Nanobody substitutions at the surface of PqqD

The binder covers a largely helical face of coenzyme PQQ synthesis protein D (PqqD) from Clostridia, where a hydrophobic patch is bordered by loops and charged side chains. The binder is a nanobody of 117 residues, numbered sequentially along its chain, as is the target. All structures and effects on binding here are computed from a model of the interface, not measured.

Target sequence: MKYTILPGIVRTEVCGETMLVACGSARGKAPYARMLNETAAFLWKQLELGRDEAAIIAALTEEYGIDEQTARAAYSSFAQKLKESGYLLEE

Starting nanobody: QVQLAESGGGLVQPGGSLRLSCSASGGTSYGFLMGWYRQAPGKQRELVASIFEVLGDLTNYADSVKGRFTISRDNVEKRVYLEMNNLKPEDTAVYYCNAIGRGEQYWGQGTQVTVSS

Backbone model:
């Protein structure tokens, strides 16, 4: 699976916390703001950098010291939930 | 520095239930990935269950405990629980709490669970 960020999604910081907000026409697909915890924000930053699935999984294993299977499950769940909420496009 | 303390172990008959609790203290970010491992005499430590918080909880279980054990966490109390139902003699082991935070891994000292008639 490969995902890209819906054009018009902005990552911002509100009161020290990370939030995703859709601007312009993107609000039709992602109408609600979403708060991200530290790990979700880390994964979102990988997507902003244009990294593919393999690179993102490797970044998780390296940064958090977890095995590949755990990292893959975490990324897949994260990506599916954001796709269902309108933030990601599946290619 | 994170410190983990397990509780809730003990002796139980086959088919019985126990609830393990792991409390974390001493750190500001004690772990996004927490879990329970167990080690029976003469065997290697094995993963029992883990809980990974990203956009909600992602749980993972060893095949041998699926449907019988449930992992959960309470972020307010900074605790992780393992509900163990329908216990079998092969579940007898020392159970260890594990937490992984930014580049570091922490272990508790373990709590004994013994399933015997």
């Amino acid at each position: 699976m490969k995902y890209t960020i819906l054009p018009g999604i902005v990552r911002t910081e509100v009161c020290g916390e990370t939030m995703l907000v859709a601007c312009g026409s993107a609000r039709g697909k992602a109408p609600y703001a979403r708060m991200l915890n530290e790990t979700a924000a880390f994964l979102w930053k990988q997507l902003e950098l244009g990294r593919d699935e393999a690179a993102i999984i490797a970044a998780l294993t390296e940064e958090y010291g977890i095995d590949e299977q755990t990292a893959r499950a975490a990324y897949s769940s994260f990506a599916q939930k954001l796709k269902e909420s309108g933030y990601l496009l599946e290619e | 520095q994170v410190q983990l303390a397990e509780s809730g172990g003990g002796l139980v008959q086959p088919g019985g239930s126990l609830r393990l609790s792991c409390s974390a203290s001493g750190g500001t970010s004690y772990g996004f990935l927490m879990g329970w491992y167990r080690q029976a005499p003469g065997k290697q430590r094995e993963l029992v269950a883990s809980i990974f918080e990203v956009l909600g909880d992602l749980t993972n279980y060893a095949d041998s405990v699926k449907g019988r054990f449930t992992i959960s966490r309470d972020n307010v109390e900074k605790r992780v629980y393992l509900e163990m139902n329908n216990l079998k003699p092969e579940d007898t082991a020392v159970y260890y709490c594990n937490a992984i935070g930014r580049g570091e891994q922490y272990w508790g000292q373990g709590t004994q669970v013994t399933v015997s008639s």

In the starting model, CDR2 lies across target T39, A40, A74, F78 and L82, while CDR3 reaches target E38, E63, Y64 and I66. Every substitution is in the binder, and each mutant is built on and compared with the incumbent, the best design so far.

1. This mutant combines V54P, L55I, I100L and R102P. Binder V54 hydrogen-bonds through its backbone to target N37 and rests on T39, A40 and F78, while L55 meets target A40, F78, K81 and L82. I100 touches target I66, and R102 forms salt bridges with target E38 and E63. Grafting the set onto the starting design is predicted to loosen its grip greatly, and no reliable pose emerges. The prolines are plausible culprits, since one removes a backbone NH and the other a positive charge.

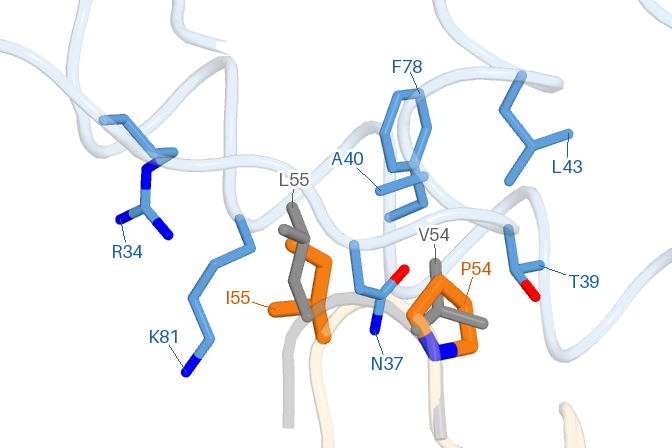
L55I and V54P near target N37, A40, F78 and K81, with old side chains gray, new ones orange and target residues blue. Throughout, dashed lines are the polar contacts of just the one model drawn; the discussion ignores those that don't recur across predictions.

2. Next come S29N, L58M, I100L and G103L. Binder S29 grazes target E38, L58 lies on target A73 and A74, I100 meets target I66, and G103 makes a backbone-to-backbone hydrogen bond with target E63. These substitutions may render the binder less potent than the incumbent, according to the model. Without a dependable pose, the loss cannot be assigned to any of them.

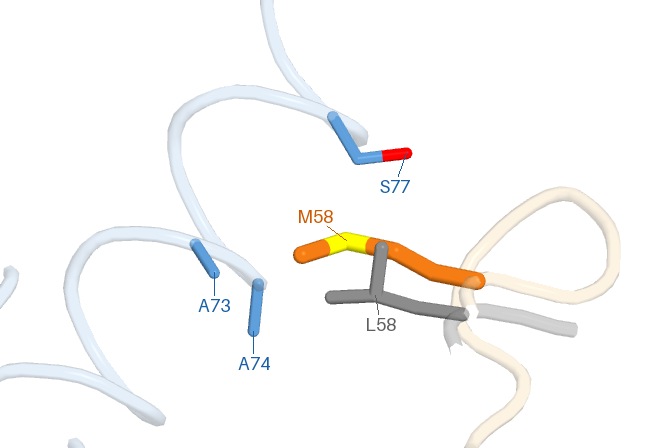
L58M with target A73, A74 and S77.

3. G56I alone alters a CDR2 glycine that only brushes target K81. On this prediction, it would make binding much weaker, and the model cannot place the binder with confidence. So light a contact hardly explains the loss. More likely, the loop needs a backbone conformation that favors glycine, or lacks room for a branched side chain.

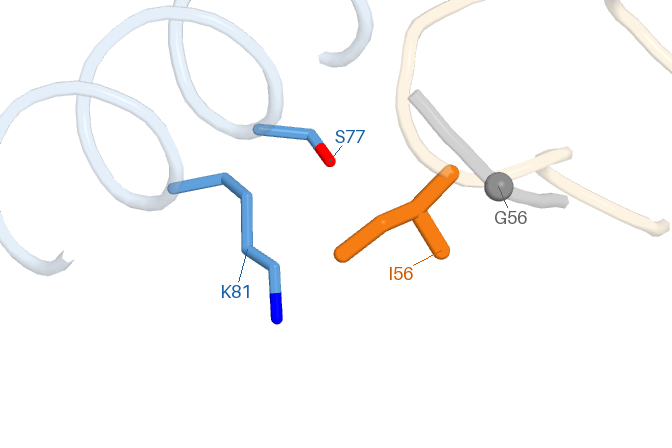
G56I with target S77 and K81.

4. F52I, L55I and Q105N go in together. Binder F52 spans target T39, I66, T70 and A74, L55 occupies the patch around target F78, and Q105 has no persistent contact. The computed result for binding is a gain, and this mutant becomes the incumbent. I52 retains only target A74, while binder F32 picks up target I66. I55 keeps target F78, K81 and L82, trades A40 for R34, and adds a backbone hydrogen bond to K81. CDR2 may be seating better, though no substitution can take sole credit.

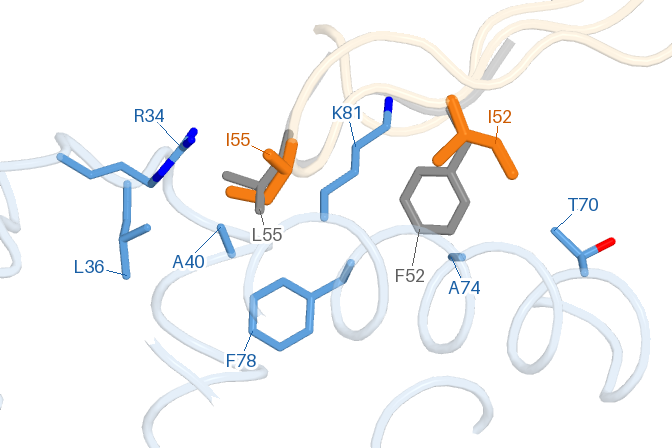
L55I and F52I with target R34, T70, A74, F78 and K81.

5. L58V shortens a CDR2 side chain that now rests on target A73. Grafting it onto the incumbent leaves the predicted grip about the same, so it is set aside. V58 touches target A73 and S77, and binder N60 gains a hydrogen bond to target Q69. The binder also gives up the contacts of F32 with target I66, I52 with target A74 and G103 with target E63, so gains and losses may cancel.

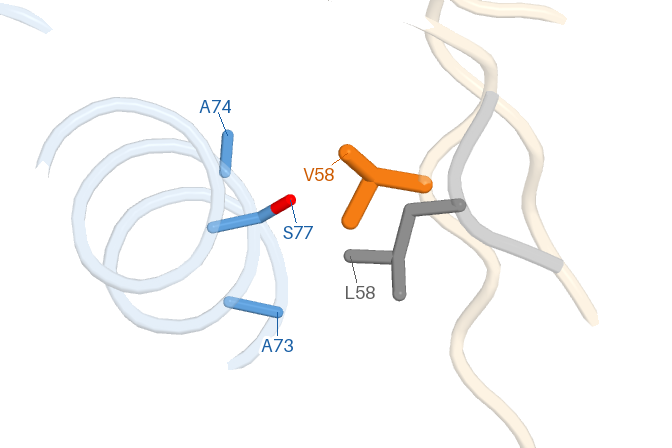
L58V with target A73, A74 and S77.

6. The mutant carries E53T, I55W and R102N. Binder E53 hydrogen-bonds through its backbone to target N37, I55 sits against target R34, F78, K81 and L82, and R102 pairs with target E38 and E63. The model suggests a far less potent binder, with no credible docked position. Tryptophan may be too large for a site that accepts leucine and isoleucine, and asparagine cannot form salt bridges.

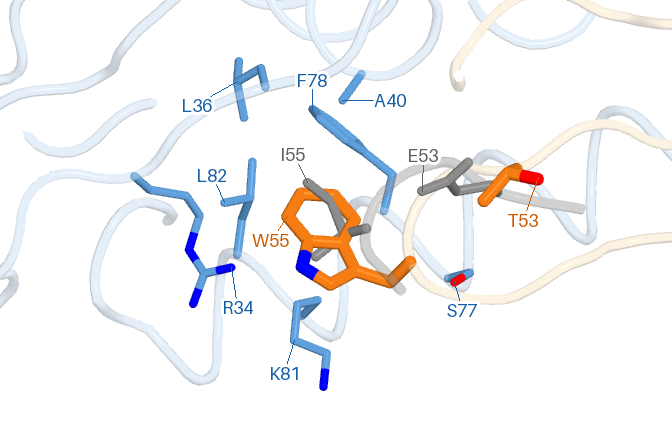
I55W and E53T with target R34, F78, K81 and L82.

7. Here the substitutions are F32Y, L58Y, R102K and G103N. Binder F32 contacts target T39, Y64, I66 and A74, and L58 contacts target A73. R102 and the G103 backbone both engage target E63, with R102 also reaching E38. Binding is predicted to be much weaker, and the pose is unresolved. Lysine preserves the charge, so charge at binder position 102 is not enough to rescue this combination. The added bulk of the tyrosines could equally be responsible.

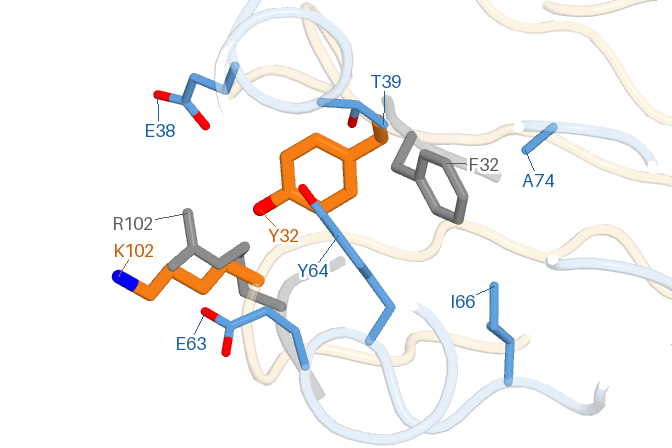
R102K and F32Y with target E38, T39, E63, Y64 and I66.

8. F32L, V54I, I55F and R102T reach across the CDRs. Binder F32 and R102 both lean on target Y64, while V54 and I55 share target F78. Modelled binding shows a large loss relative to the incumbent, with no trustworthy pose. The first three substitutions stay hydrophobic but change shape, which may spoil a close fit, and threonine removes the arginine's salt bridges.

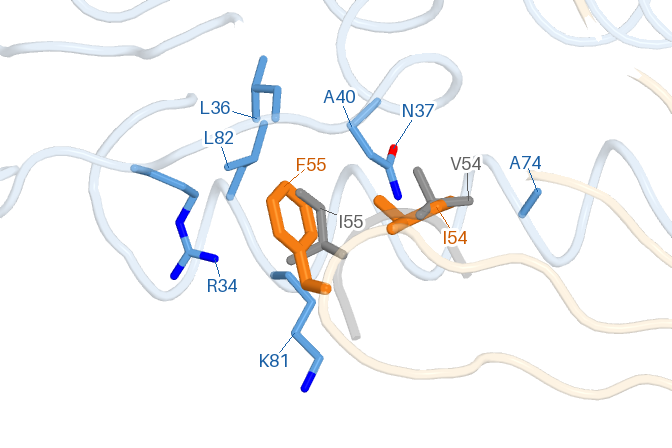
I55F and V54I with target R34, N37, A40, K81 and L82.

9. E53G is paired with R102Y. Binder E53 meets target N37 through its backbone, and R102 bridges target E38 and E63. Grafting in the pair loosens the predicted grip sharply and leaves the binder's position uncertain. Glycine could still make the backbone bond but may leave CDR2 too mobile, while tyrosine offers no positive charge to the glutamates. Either could account for the result.

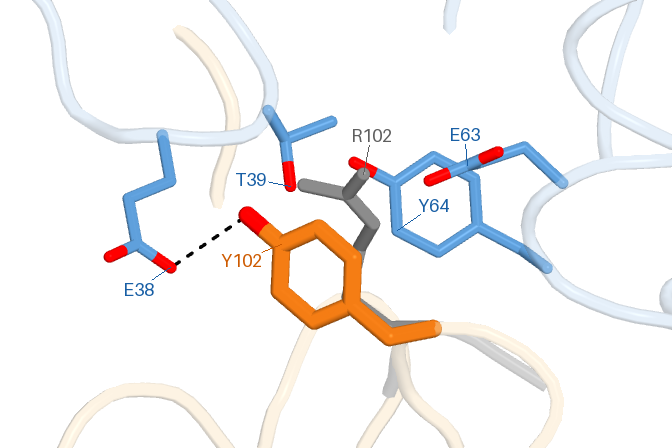
R102Y with target E38, T39, E63 and Y64.

10. G103Y puts a large ring on the CDR3 residue whose backbone bonds to target E63. It may render the binder about as potent as the incumbent, by the model's estimate, and is not retained. Y103 keeps the backbone bond, lies against target E63 and forms another hydrogen bond with it. Binder R102 gains contact with target F42 but loses its salt bridge to E38, which may offset the benefit. There appears to be room for bulk here.

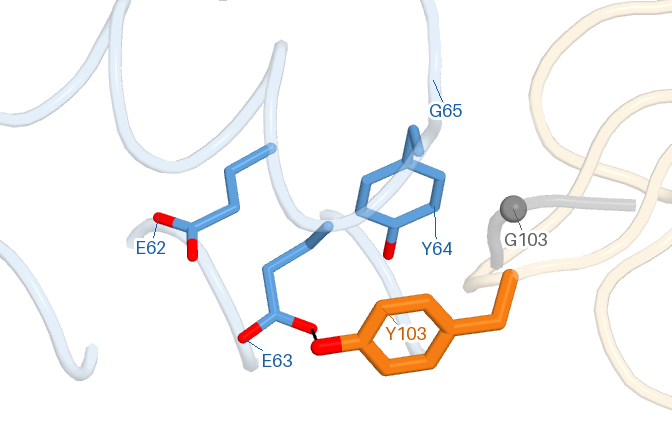
G103Y with target E62, E63, Y64 and G65.

11. F32V comes with G101I. Binder F32 covers target T39, Y64, I66 and A74, whereas G101 just skims target Y64. On this prediction, the pair would make binding far weaker, and no convincing complex forms. Valine probably cannot fill the space of the ring, and isoleucine may crowd or distort CDR3. The effects cannot be separated.

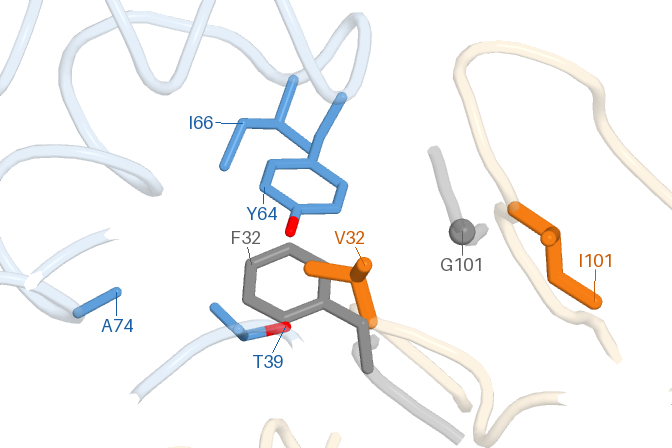
F32V and G101I with target T39, Y64, I66 and A74.

12. D57E lengthens an acidic CDR2 side chain that makes only glancing contact with target K81. The calculation gives a gain in binding, and the mutant takes over as incumbent. E57 has no lasting contact with the target, and the only addition is distant, between binder R102 and target F42. The contacts do not explain the gain, although an effect on loop conformation is possible.

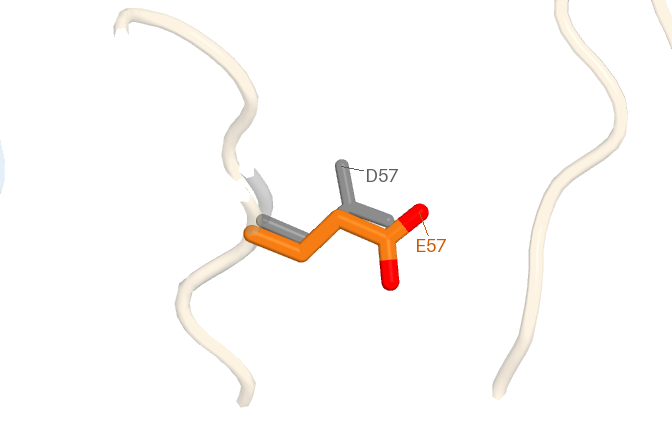
D57E, with no target residue close enough to be drawn.

13. L33T changes a CDR1 residue that now lightly touches target T70. Grafting it in leaves the computed grip essentially unchanged, and the incumbent stays. The pose shifts, with T33 hydrogen-bonding to the backbone of target Y64 and contacting Y64 and I66. Binder I52 gains target T39 and Y64, while binder F32 loses target T39, Y64 and I66. One set of contacts seems to have been exchanged for another of similar worth.

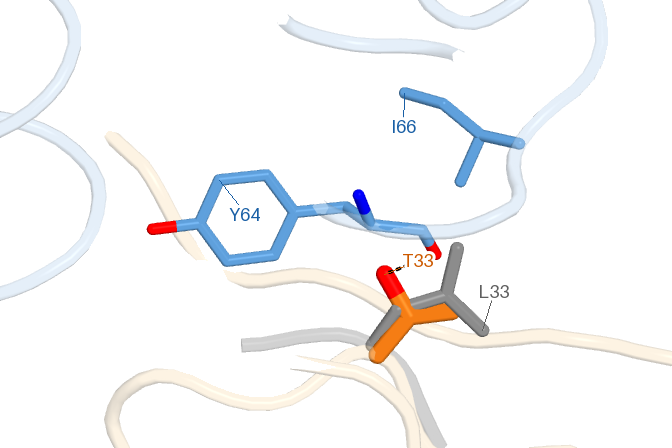
L33T with target Y64 and I66, the old binder laid onto the new pose.

14. This mutant brings together S29D, G31L, L33A and L58V. Binder S29 now hydrogen-bonds to target E38, G31 has no regular contact, L33 grazes target T70, and L58 rests on target A73. The model expects a more potent binder, and all the substitutions are carried forward. D29 and L31 make no stable contact, A33 brushes target I66, and V58 meets target A73 and S77. Binder S50 gains a hydrogen bond to target T70 and V54 reaches target A74, while F32 lets go of target T39, I66 and A74. Smaller side chains may let CDR2 settle against the helix, but L58V alone was neutral earlier, so the credit stays with the group.

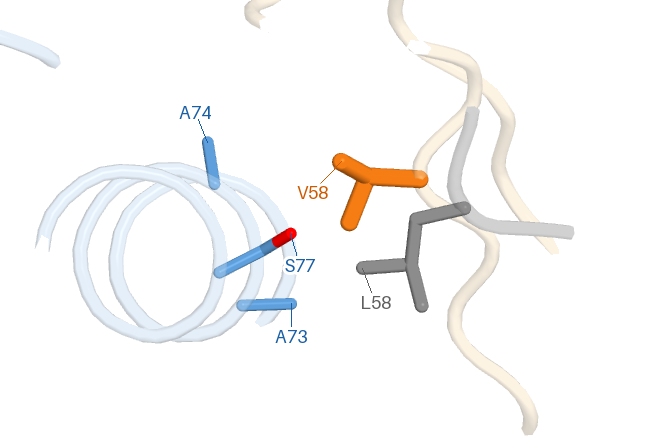
L58V with target A73, A74 and S77.

15. I52N replaces a CDR2 side chain that sits on target A74 with a polar one of similar size. Binding is predicted to be much weaker, and the model finds no secure placement. Phenylalanine and isoleucine both support a pose here, which suggests that hydrophobicity matters more than exact shape. An amide against alanine would shed water without finding a hydrogen-bond partner.

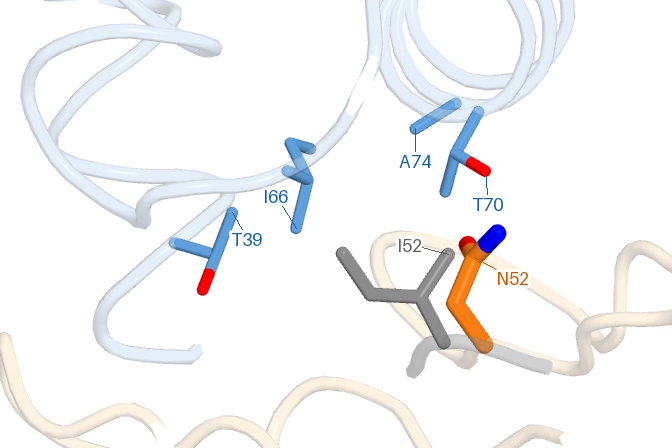
I52N with target T39, I66, T70 and A74.

16. V54L, G56R and G103D are combined. Binder V54 bonds to target N37 and nestles among T39, A40, A74 and F78. G56 skims target K81, and G103 no longer has a consistent contact. The computed outcome is a large loss of binding, without a well-defined pose. Losing G56 could suffice, as it did with isoleucine, and arginine would also bring positive charge near target K81. Leucine may additionally overfill the valine's site.

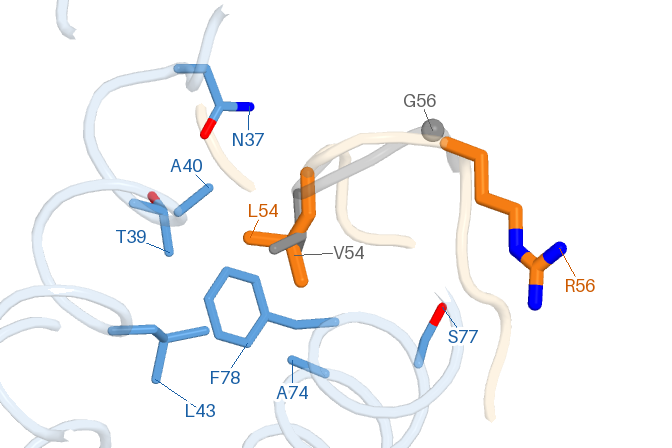
V54L and G56R with target N37, A40, A74, S77 and F78.

17. S50H enlarges the CDR2 residue that touches and hydrogen-bonds to target T70. Grafting it onto the incumbent is expected to loosen its grip. H50 still hydrogen-bonds to target T70 but no longer fits snugly against it, and binder V58 loses target A73. Binder Y30 gains contacts with target N37, E38 and T39, evidently without making up the difference. The ring may be propping this side of CDR2 off the helix.

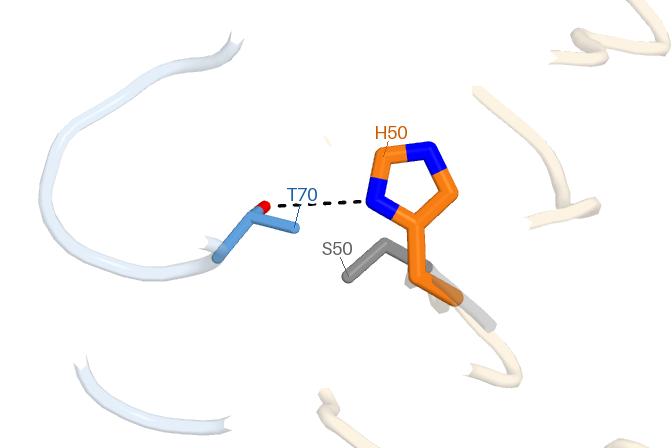
S50H with target T70.

18. Y30S is paired with G103Y. Binder Y30 only brushes target N37 and E38, and G103 has no enduring contact. The pair is predicted to render the binder more potent, and it becomes the incumbent. Neither S30 nor Y103 holds a steady contact with the target, so the contacts leave the gain unexplained. G103Y was neutral in an earlier background, but that does not establish Y30S as the cause.

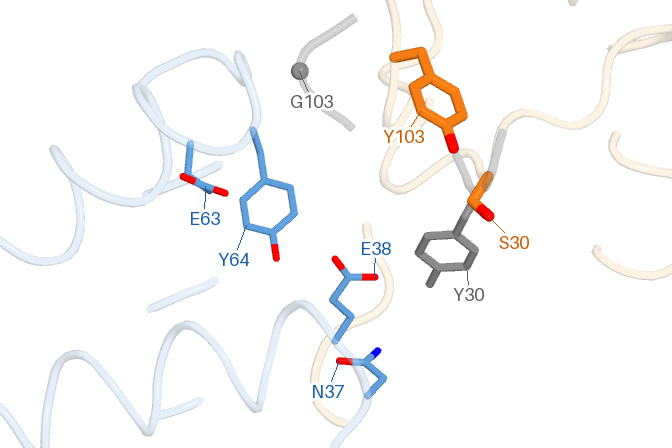
Y30S and G103Y with target N37, E38, E63 and Y64.

The best design overall is mutant 18, with a confidently modelled interface and far better predicted binding than the start. It carries S29D, Y30S, G31L, L33A, F52I, L55I, D57E, L58V, G103Y and Q105N.

Final nanobody: QVQLAESGGGLVQPGGSLRLSCSASGGTDSLFAMGWYRQAPGKQRELVASIIEVIGEVTNYADSVKGRFTISRDNVEKRVYLEMNNLKPEDTAVYYCNAIGRYENYWGQGTQVTVSS

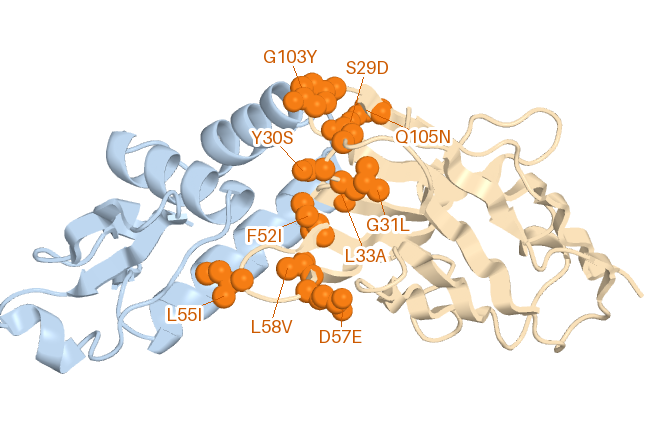
The whole final complex, with the target pale blue, the binder pale orange and side chains that differ from the start as orange spheres.

For this target, the predictions favor a CDR2 with compact hydrophobic side chains. Binder I52 lies on target T70 and A74, V54 among target T39, A40, A74 and F78, I55 against target R34, F78, K81 and L82, and V58 on target A73 and S77. Backbone hydrogen bonds hold the loop, from binder E53 and V54 to target N37 and from I55 to target K81. Single substitutions argue for keeping glycine at binder position 56, a nonpolar residue at 52, and a small hydrogen-bonding residue at 50 facing target T70.

Around this core, the models favor binder F32 against target E38 and Y64, I100 on target I66, and R102 in a salt bridge with target E38. The framework contributes too, with binder Y37 bonding to target D67, and L47, N60 and Y61 meeting target Q69. Replacing binder F32, V54 or R102, or putting an aromatic residue at 55, accompanies a large predicted loss every time. These are best avoided, though each was tested only alongside other substitutions. Binder positions 33 and 103 look more tolerant, but extra hydrogen bonds there bring no predicted gain when contacts elsewhere are given up.